Designing a nanobody against CutA

A loop glutamate, flanked by a tyrosine and a threonine, offers a binder both an acidic side chain and backbone to pair with. It belongs to our target, the divalent-cation tolerance protein CutA from a Candidatus Diapherotrites archaeon. All structures and binding outcomes here are computed, not measured.

Target sequence: MPAMSLIYSTFGSQETAEKTAKKLLEKRLIACAVFLPASSMYWWKGKLESAQEVILLAKTPKSKSVNVRAELEKIHPYETPCVLEIPASANAGYFKWLVKETALPQKPKKK

Starting nanobody: QVQLQESGGGLVQPGGSLRLSCAASGSDLDVGTMGWYRQVPGKERELVATIKRSGITNFADSARGRFTISRGNAKNTVYLQMNNLKPEDTAVYYCWSGPWVHPTHETWGQGTQVTVSS

Predicted starting complex, target first:
Amino acid sequence: MPAMSLIYSTFGSQETAEKTAKKLLEKRLIACAVFLPASSMYWWKGKLESAQEVILLAKTPKSKSVNVRAELEKIHPYETPCVLEIPASANAGYFKWLVKETALPQKPKKK
Amino acid sequence: QVQLQESGGGLVQPGGSLRLSCAASGSDLDVGTMGWYRQVPGKERELVATIKRSGITNFADSARGRFTISRGNAKNTVYLQMNNLKPEDTAVYYCWSGPWVHPTHETWGQGTQVTVSS
């Protein structure tokens, strides 16, 4: 089964998640970004807090996962962001598309 | 609570330079990523540059190559050196302190005006 990675990260807003994903897409590091609204609870400095978050699920061939995670950590607005790799296997046609889109040179902006 | 105070804004001619400074103060001063955003009236606030505690930087395309960002030894100050300024750099510049690991606890300064006359 062709190997791909789901890159999981979280953001405080849809806007920041989208801006981050757009940079990754423009660099051809990922082929697809999916955004999921979420609620979270966590401990912070001894207090139980909650927040509304947006989950980014980015899809990339396994061979690009290290580069995607490095770039995402660099551009992410958090000091210590959550940047996870979840291994996955794709159906052949989808994997071919995924590899093609992440192998193309960065498209020049028309106009 | 963290408070951010900007300084260094002003009026400058095209091609000129300005250095913005921002100091974080307050209790429990353990500041993560810092940086600057800017806003032109009627437009959304946009990223200019950020710097992590490790020194890793991130720049908007419009700033790359012309601006540099640095951080003081205590990690609670941040500086933006802006060179070769253009009229389109005219905006209110906001110091920003970003979240650590979760979306809460970001802080914004009050802003400092930068005007590049044409």

Numbering runs sequentially along each chain, not by an antibody scheme. At the start, all three of the binder's CDR loops meet that glutamate, target E79. Each variant makes swaps in the incumbent, the best binder so far.

1. Does predicted binding get worse or better with I to Y at position 56 and P to N at position 99? Worse, most likely. In CDR2, Y56 adds target I75 to its contact with K74. In CDR3, N99 keeps proline's contacts with target Y78 and E79, but binder W96 leaves target P77. These small changes do not clearly explain the decline. The starting design stays.

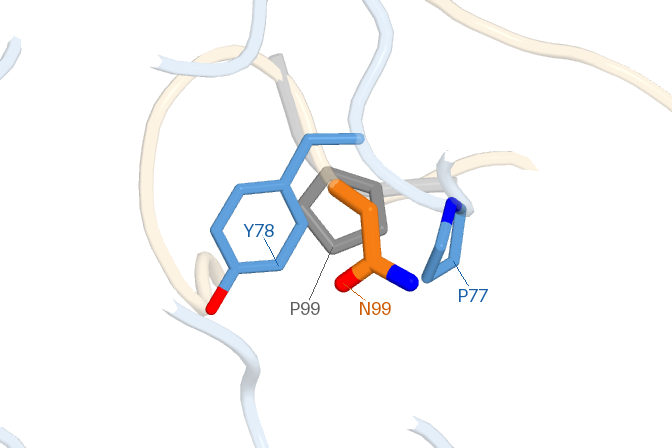
P to N at position 99 beside target P77 and Y78, with the old side chain gray, the new one orange and target residues blue. Each close-up shows one of several predicted models, with close polar atoms joined by dashes; the discussion ignores those that don't recur across predictions.

2. Suppose we swap T to P at position 33, I to Y at position 56 and H to W at position 102. Is a poorer binder predicted? No, a better one. In CDR1, P33 trades hydrogen bonds to target E79 for packing, while Y56 again reaches target I75. In CDR3, the larger W102 ring extends beyond target Y42 to W44 and E53. Broader packing plausibly helps, though no swap is isolated. All three carry forward.

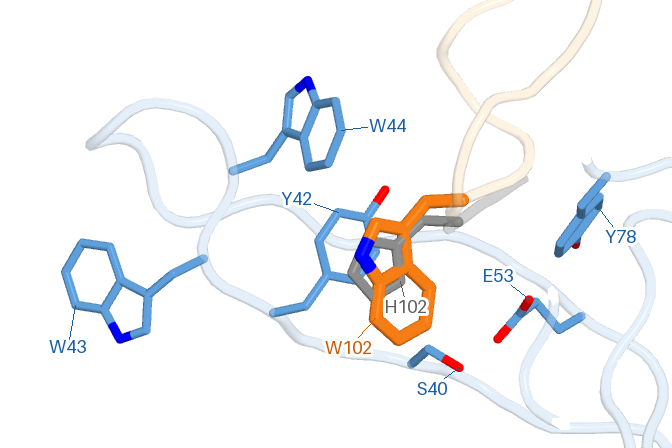
H to W at position 102, near target Y42, W44 and E53.

3. Does modelled binding rise after P to N at position 103 and H to L at position 105? No, it falls sharply. In CDR3, P103 nestles among target G12, A51, E53 and Y78, and asparagine gives up A51 and E53. Leucine cannot make the hydrogen bonds of H105 to target W44 and E49. Either loss could matter, and the incumbent stays.

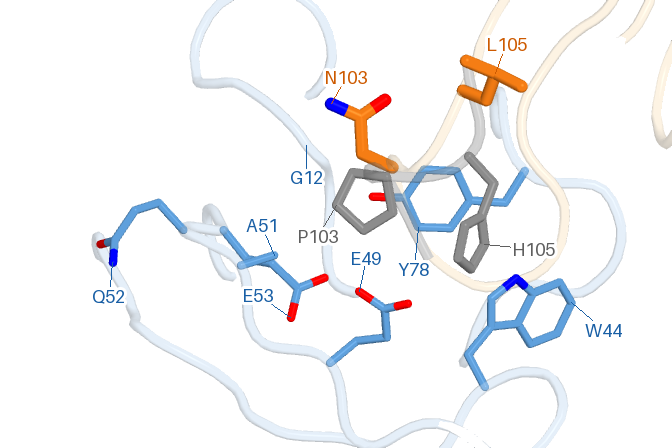
P to N at position 103 and H to L at position 105, with target G12, W44, E49 and Y78.

4. Judge P to F at position 33 with Y to T at position 56: does predicted binding drop? Yes, steeply. The old residues rest against target E79, K74 and I75, but the variant cannot be placed reliably on the target, so there are no new contacts to explain the result. Neither swap is kept.

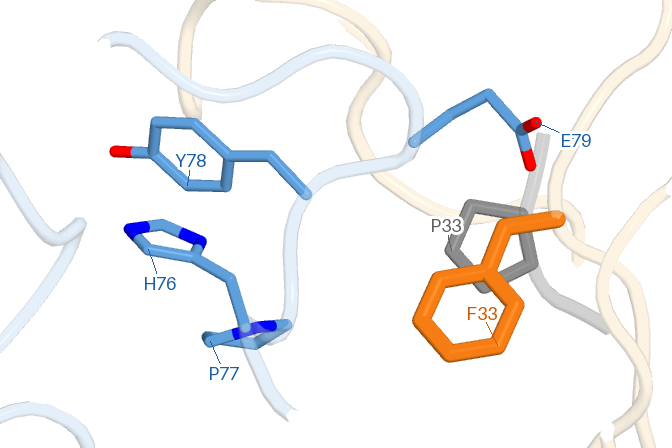
P to F at position 33, beside target H76 through E79.

5. Are P to N at position 33 and K to N at position 52 expected to help or hurt? They hurt badly. In CDR2, K52 donates hydrogen bonds to the target backbone at E73, K74, H76 and Y78, where a helix ends. The shorter, neutral asparagine loses them all, which probably outweighs the bonds N33 gains to target P77 and E79. The incumbent stands.

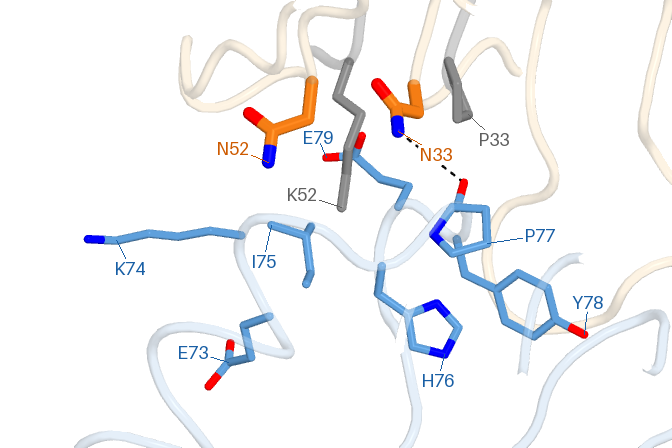
K to N at position 52 and P to N at position 33, along target E73 through E79.

6. Can you tell whether modelled binding gets worse or better with S to M at position 54, W to F at position 100 and P to L at position 103? Much worse, most likely. Binder M54 and F100 preserve their backbone bonds to the target loop. L103 retains only target G12 of proline's partners, making it the likeliest cause. The variant is discarded.

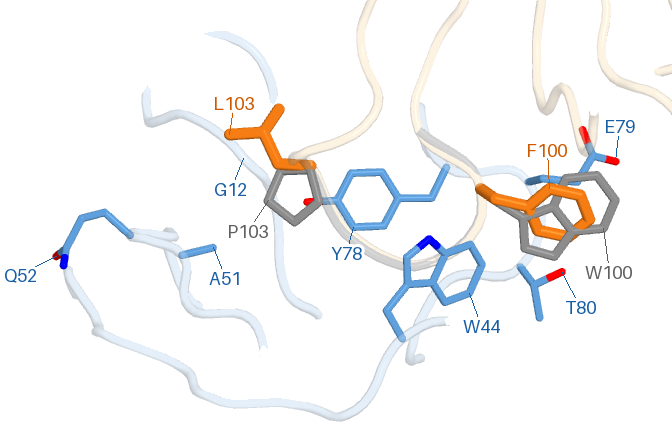
W to F at position 100 and P to L at position 103, with target G12, W44, Y78 and E79.

7. Suppose T to Y at position 104 and H to G at position 105 are present. Should we expect a poorer binder? Yes, a poorer one. T104 hydrogen bonds to target Y42 and leans on A51, whereas the bulky tyrosine only grazes Y42. Glycine, lacking a side chain, forfeits histidine's hold on target W44 and E49. The incumbent remains.

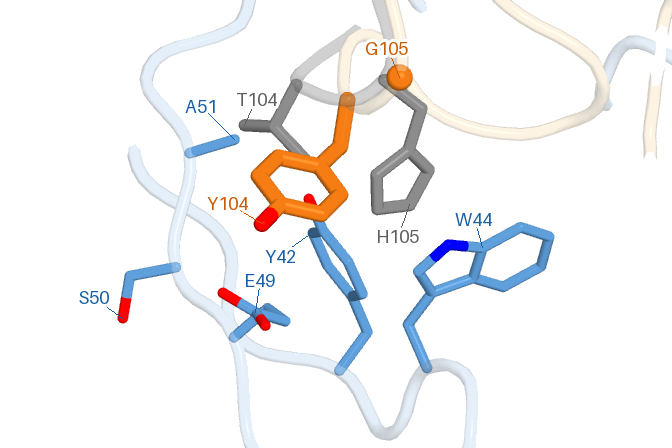
T to Y at position 104 and H to G at position 105, near target Y42, W44 and E49.

8. Does computed binding rise after S to A at position 54, Y to T at position 56 and P to G at position 103? No, it falls. A54 keeps its backbone bond to target E79, but T56 no longer reaches target I75, and G103 replaces proline's packing with a backbone bond to target Y78. Lost packing is a plausible reason. Nothing carries forward.

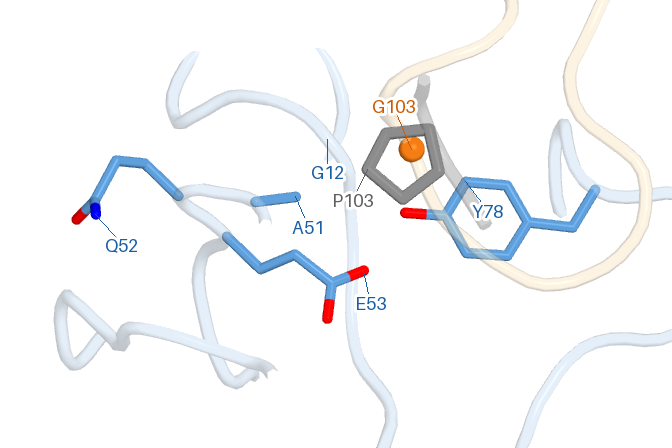
P to G at position 103, among target G12, A51, E53 and Y78.

9. Consider N to R at position 58, P to V at position 99 and W to G at position 102: does predicted binding drop? Yes, it drops. In CDR2, R58 bonds to the backbone of target I75 but brings positive charge near target K23. V99 keeps proline's contacts, while G102 surrenders the ring's packing on target Y42, W44 and E53. Repulsion and lost packing may both contribute. The incumbent stays.

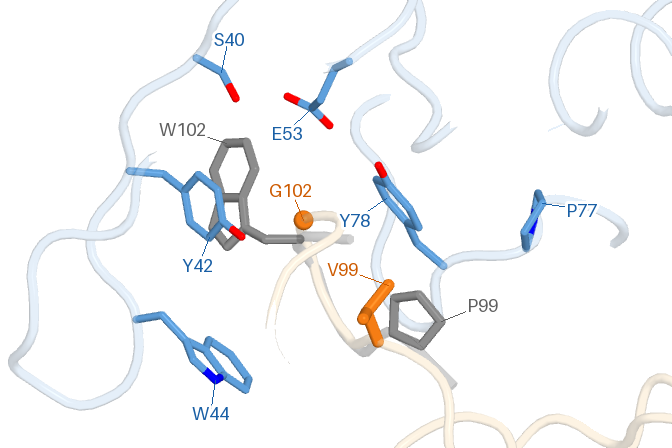
W to G at position 102 and P to V at position 99, with target Y42, W44, E53 and Y78.

10. Do W to L at position 100 and W to H at position 102 help or hurt predicted binding? Neither. L100 keeps the packing on target W44 and E79 and the backbone bonds to E79 and T80, suggesting that a ring is dispensable there. H102 loses target E53 but still covers Y42 and W44. The incumbent is retained.

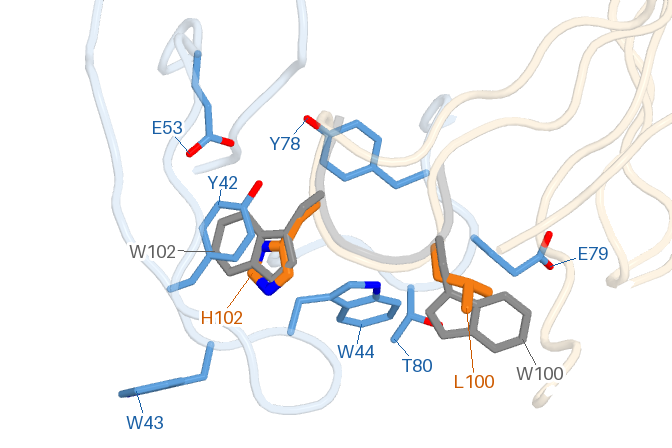
W to L at position 100 and W to H at position 102, near target Y42, W44, E53 and E79.

11. Is modelled binding worse or better with W to I at position 100 and V to I at position 101? Better, most likely. I100 sheds tryptophan's packing here but still pairs with the backbone of target E79 and T80. I101, one carbon larger than valine, touches target T80 as well as W44. Isoleucine favors an extended backbone, which may suit this pairing. Both swaps enter the incumbent and share the credit.

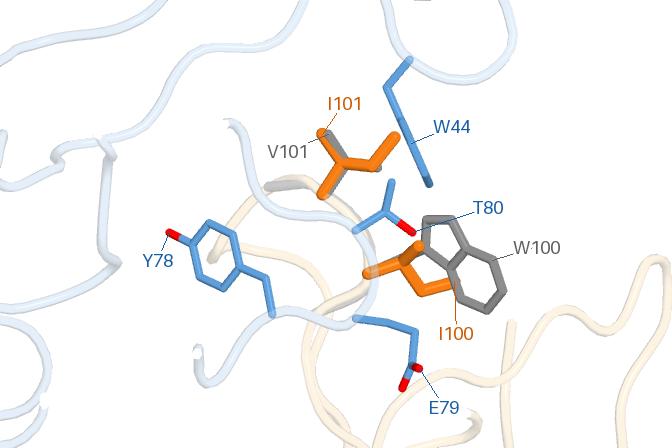
W to I at position 100 and V to I at position 101, beside target W44, E79 and T80.

12. Suppose we swap G to K at position 32, S to F at position 54 and P to L at position 99. Is the binder predicted to be poorer? Yes, far poorer. Position 32 in CDR1 only brushes target E79 either way, and L99 keeps proline's contacts. F54 loses the backbone bond to target E79, and binder Y56 leaves target I75, so the bulky ring may disturb CDR2. None is kept.

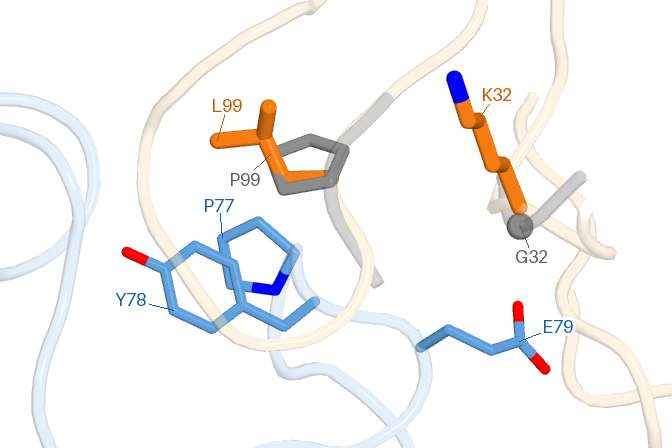
P to L at position 99 and G to K at position 32, near target P77, Y78 and E79.

13. Does computed binding rise after P to N at position 99 and T to N at position 104? Yes, it rises. N99 contacts target Y78 and E79 just as proline does, and N104 loses threonine's hydrogen bond to target Y42, so the contacts do not explain the gain. N99 also appears in the losing first variant, a reason not to judge one swap by its group. Both carry forward.

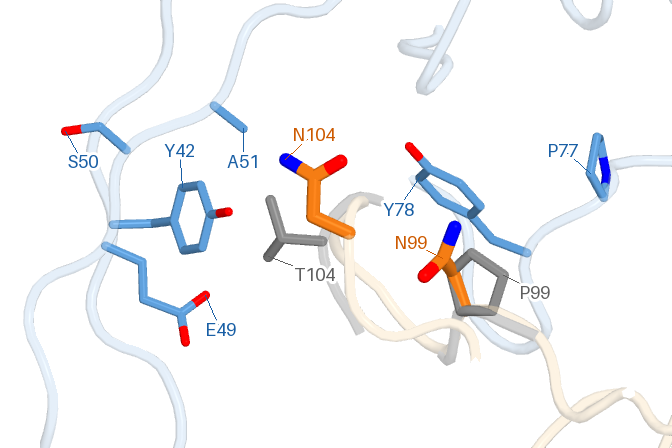
P to N at position 99 and T to N at position 104, with target Y42, A51 and Y78.

14. Judge D to E at position 28, Y to F at position 56 and P to L at position 103: does predicted binding drop? Yes, greatly. In CDR1, E28 gains a salt bridge to target K45, and F56 packs as tyrosine does. But L103 abandons target G12, A51 and E53, and binder N99 loses its grip on target Y78 and E79. Leucine again seems a poor fit. The incumbent holds.

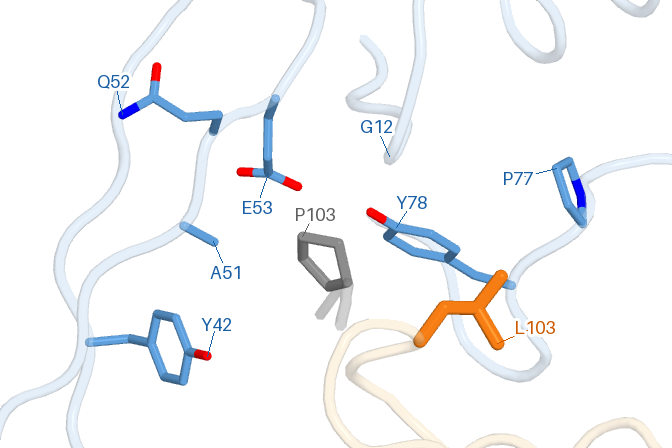
P to L at position 103, among target G12, A51, E53, P77 and Y78.

15. Do I to H at position 100, I to F at position 101 and N to F at position 104 help or hurt modelled binding? They hurt severely. The binder shifts, positions 100 and 101 leave target W44, and backbone pairing with target E79 disappears, although F104 finds target Y78. The new rings together may not fit the original arrangement. All are dropped.

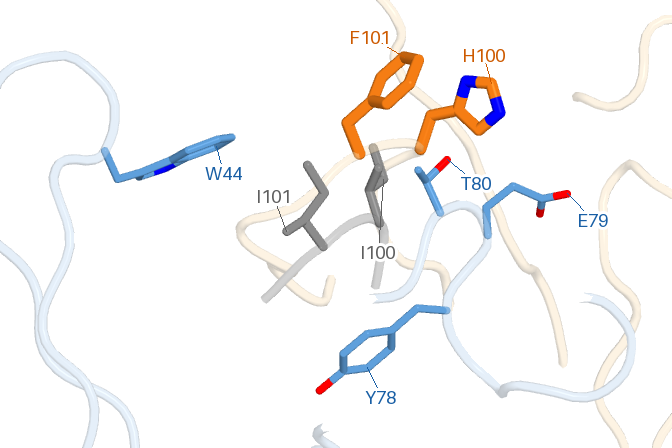
I to H at position 100 and I to F at position 101, beside target W44, E79 and T80.

16. Can you tell whether predicted binding gets worse or better with P to K at position 33 and Y to D at position 56? Worse, most likely. K33 bonds to the backbone of target H76 while binder K52 loses target E73, K74 and H76, suggesting that the lysines compete. The short, charged D56 loses the packing on target K74 and I75. The incumbent stays.

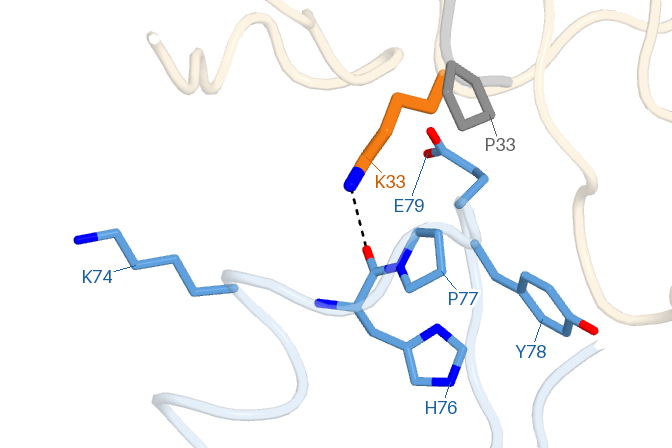
P to K at position 33, near target K74, H76 and E79.

The best design is variant 13, which also carries the swaps of variants 2 and 11. It is predicted to bind far better than the start, with a confidently modelled interface.

Final nanobody: QVQLQESGGGLVQPGGSLRLSCAASGSDLDVGPMGWYRQVPGKERELVATIKRSGYTNFADSARGRFTISRGNAKNTVYLQMNNLKPEDTAVYYCWSGNIIWPNHETWGQGTQVTVSS

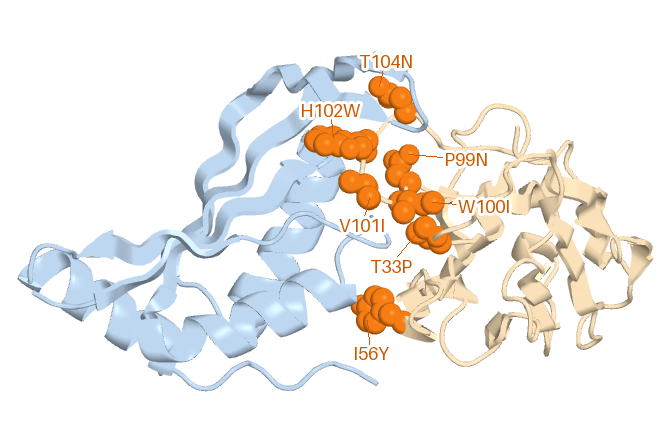
The final complex, with the target pale blue, the binder pale orange and side chains that differ from the start as orange spheres.

The predictions favor a binder that grips the target's E79 loop through backbone hydrogen bonds from positions 53, 54, 99 and 100, with P33 packed alongside. At the neighboring helix end, they favor a lysine at 52 to reach the target's carbonyls and an aromatic ring at 56 against target K74 and I75.

In CDR3, they favor branched aliphatic side chains at 100 and 101 beside target W44, a ring at 102 across target Y42 and W44, proline at 103 among target G12, A51, E53 and Y78, and histidine at 105 to bond with target E49. Asparagines at 99 and 104 do well together, for unclear reasons.

Because every variant combines swaps, the cautions are inferences. In the binder, the predictions argue against replacing K52, P103 or H105, shrinking position 56, removing the ring at 102, adding positive charge at 33 or 58, and placing bulky rings at 33, 54, 101 or 104.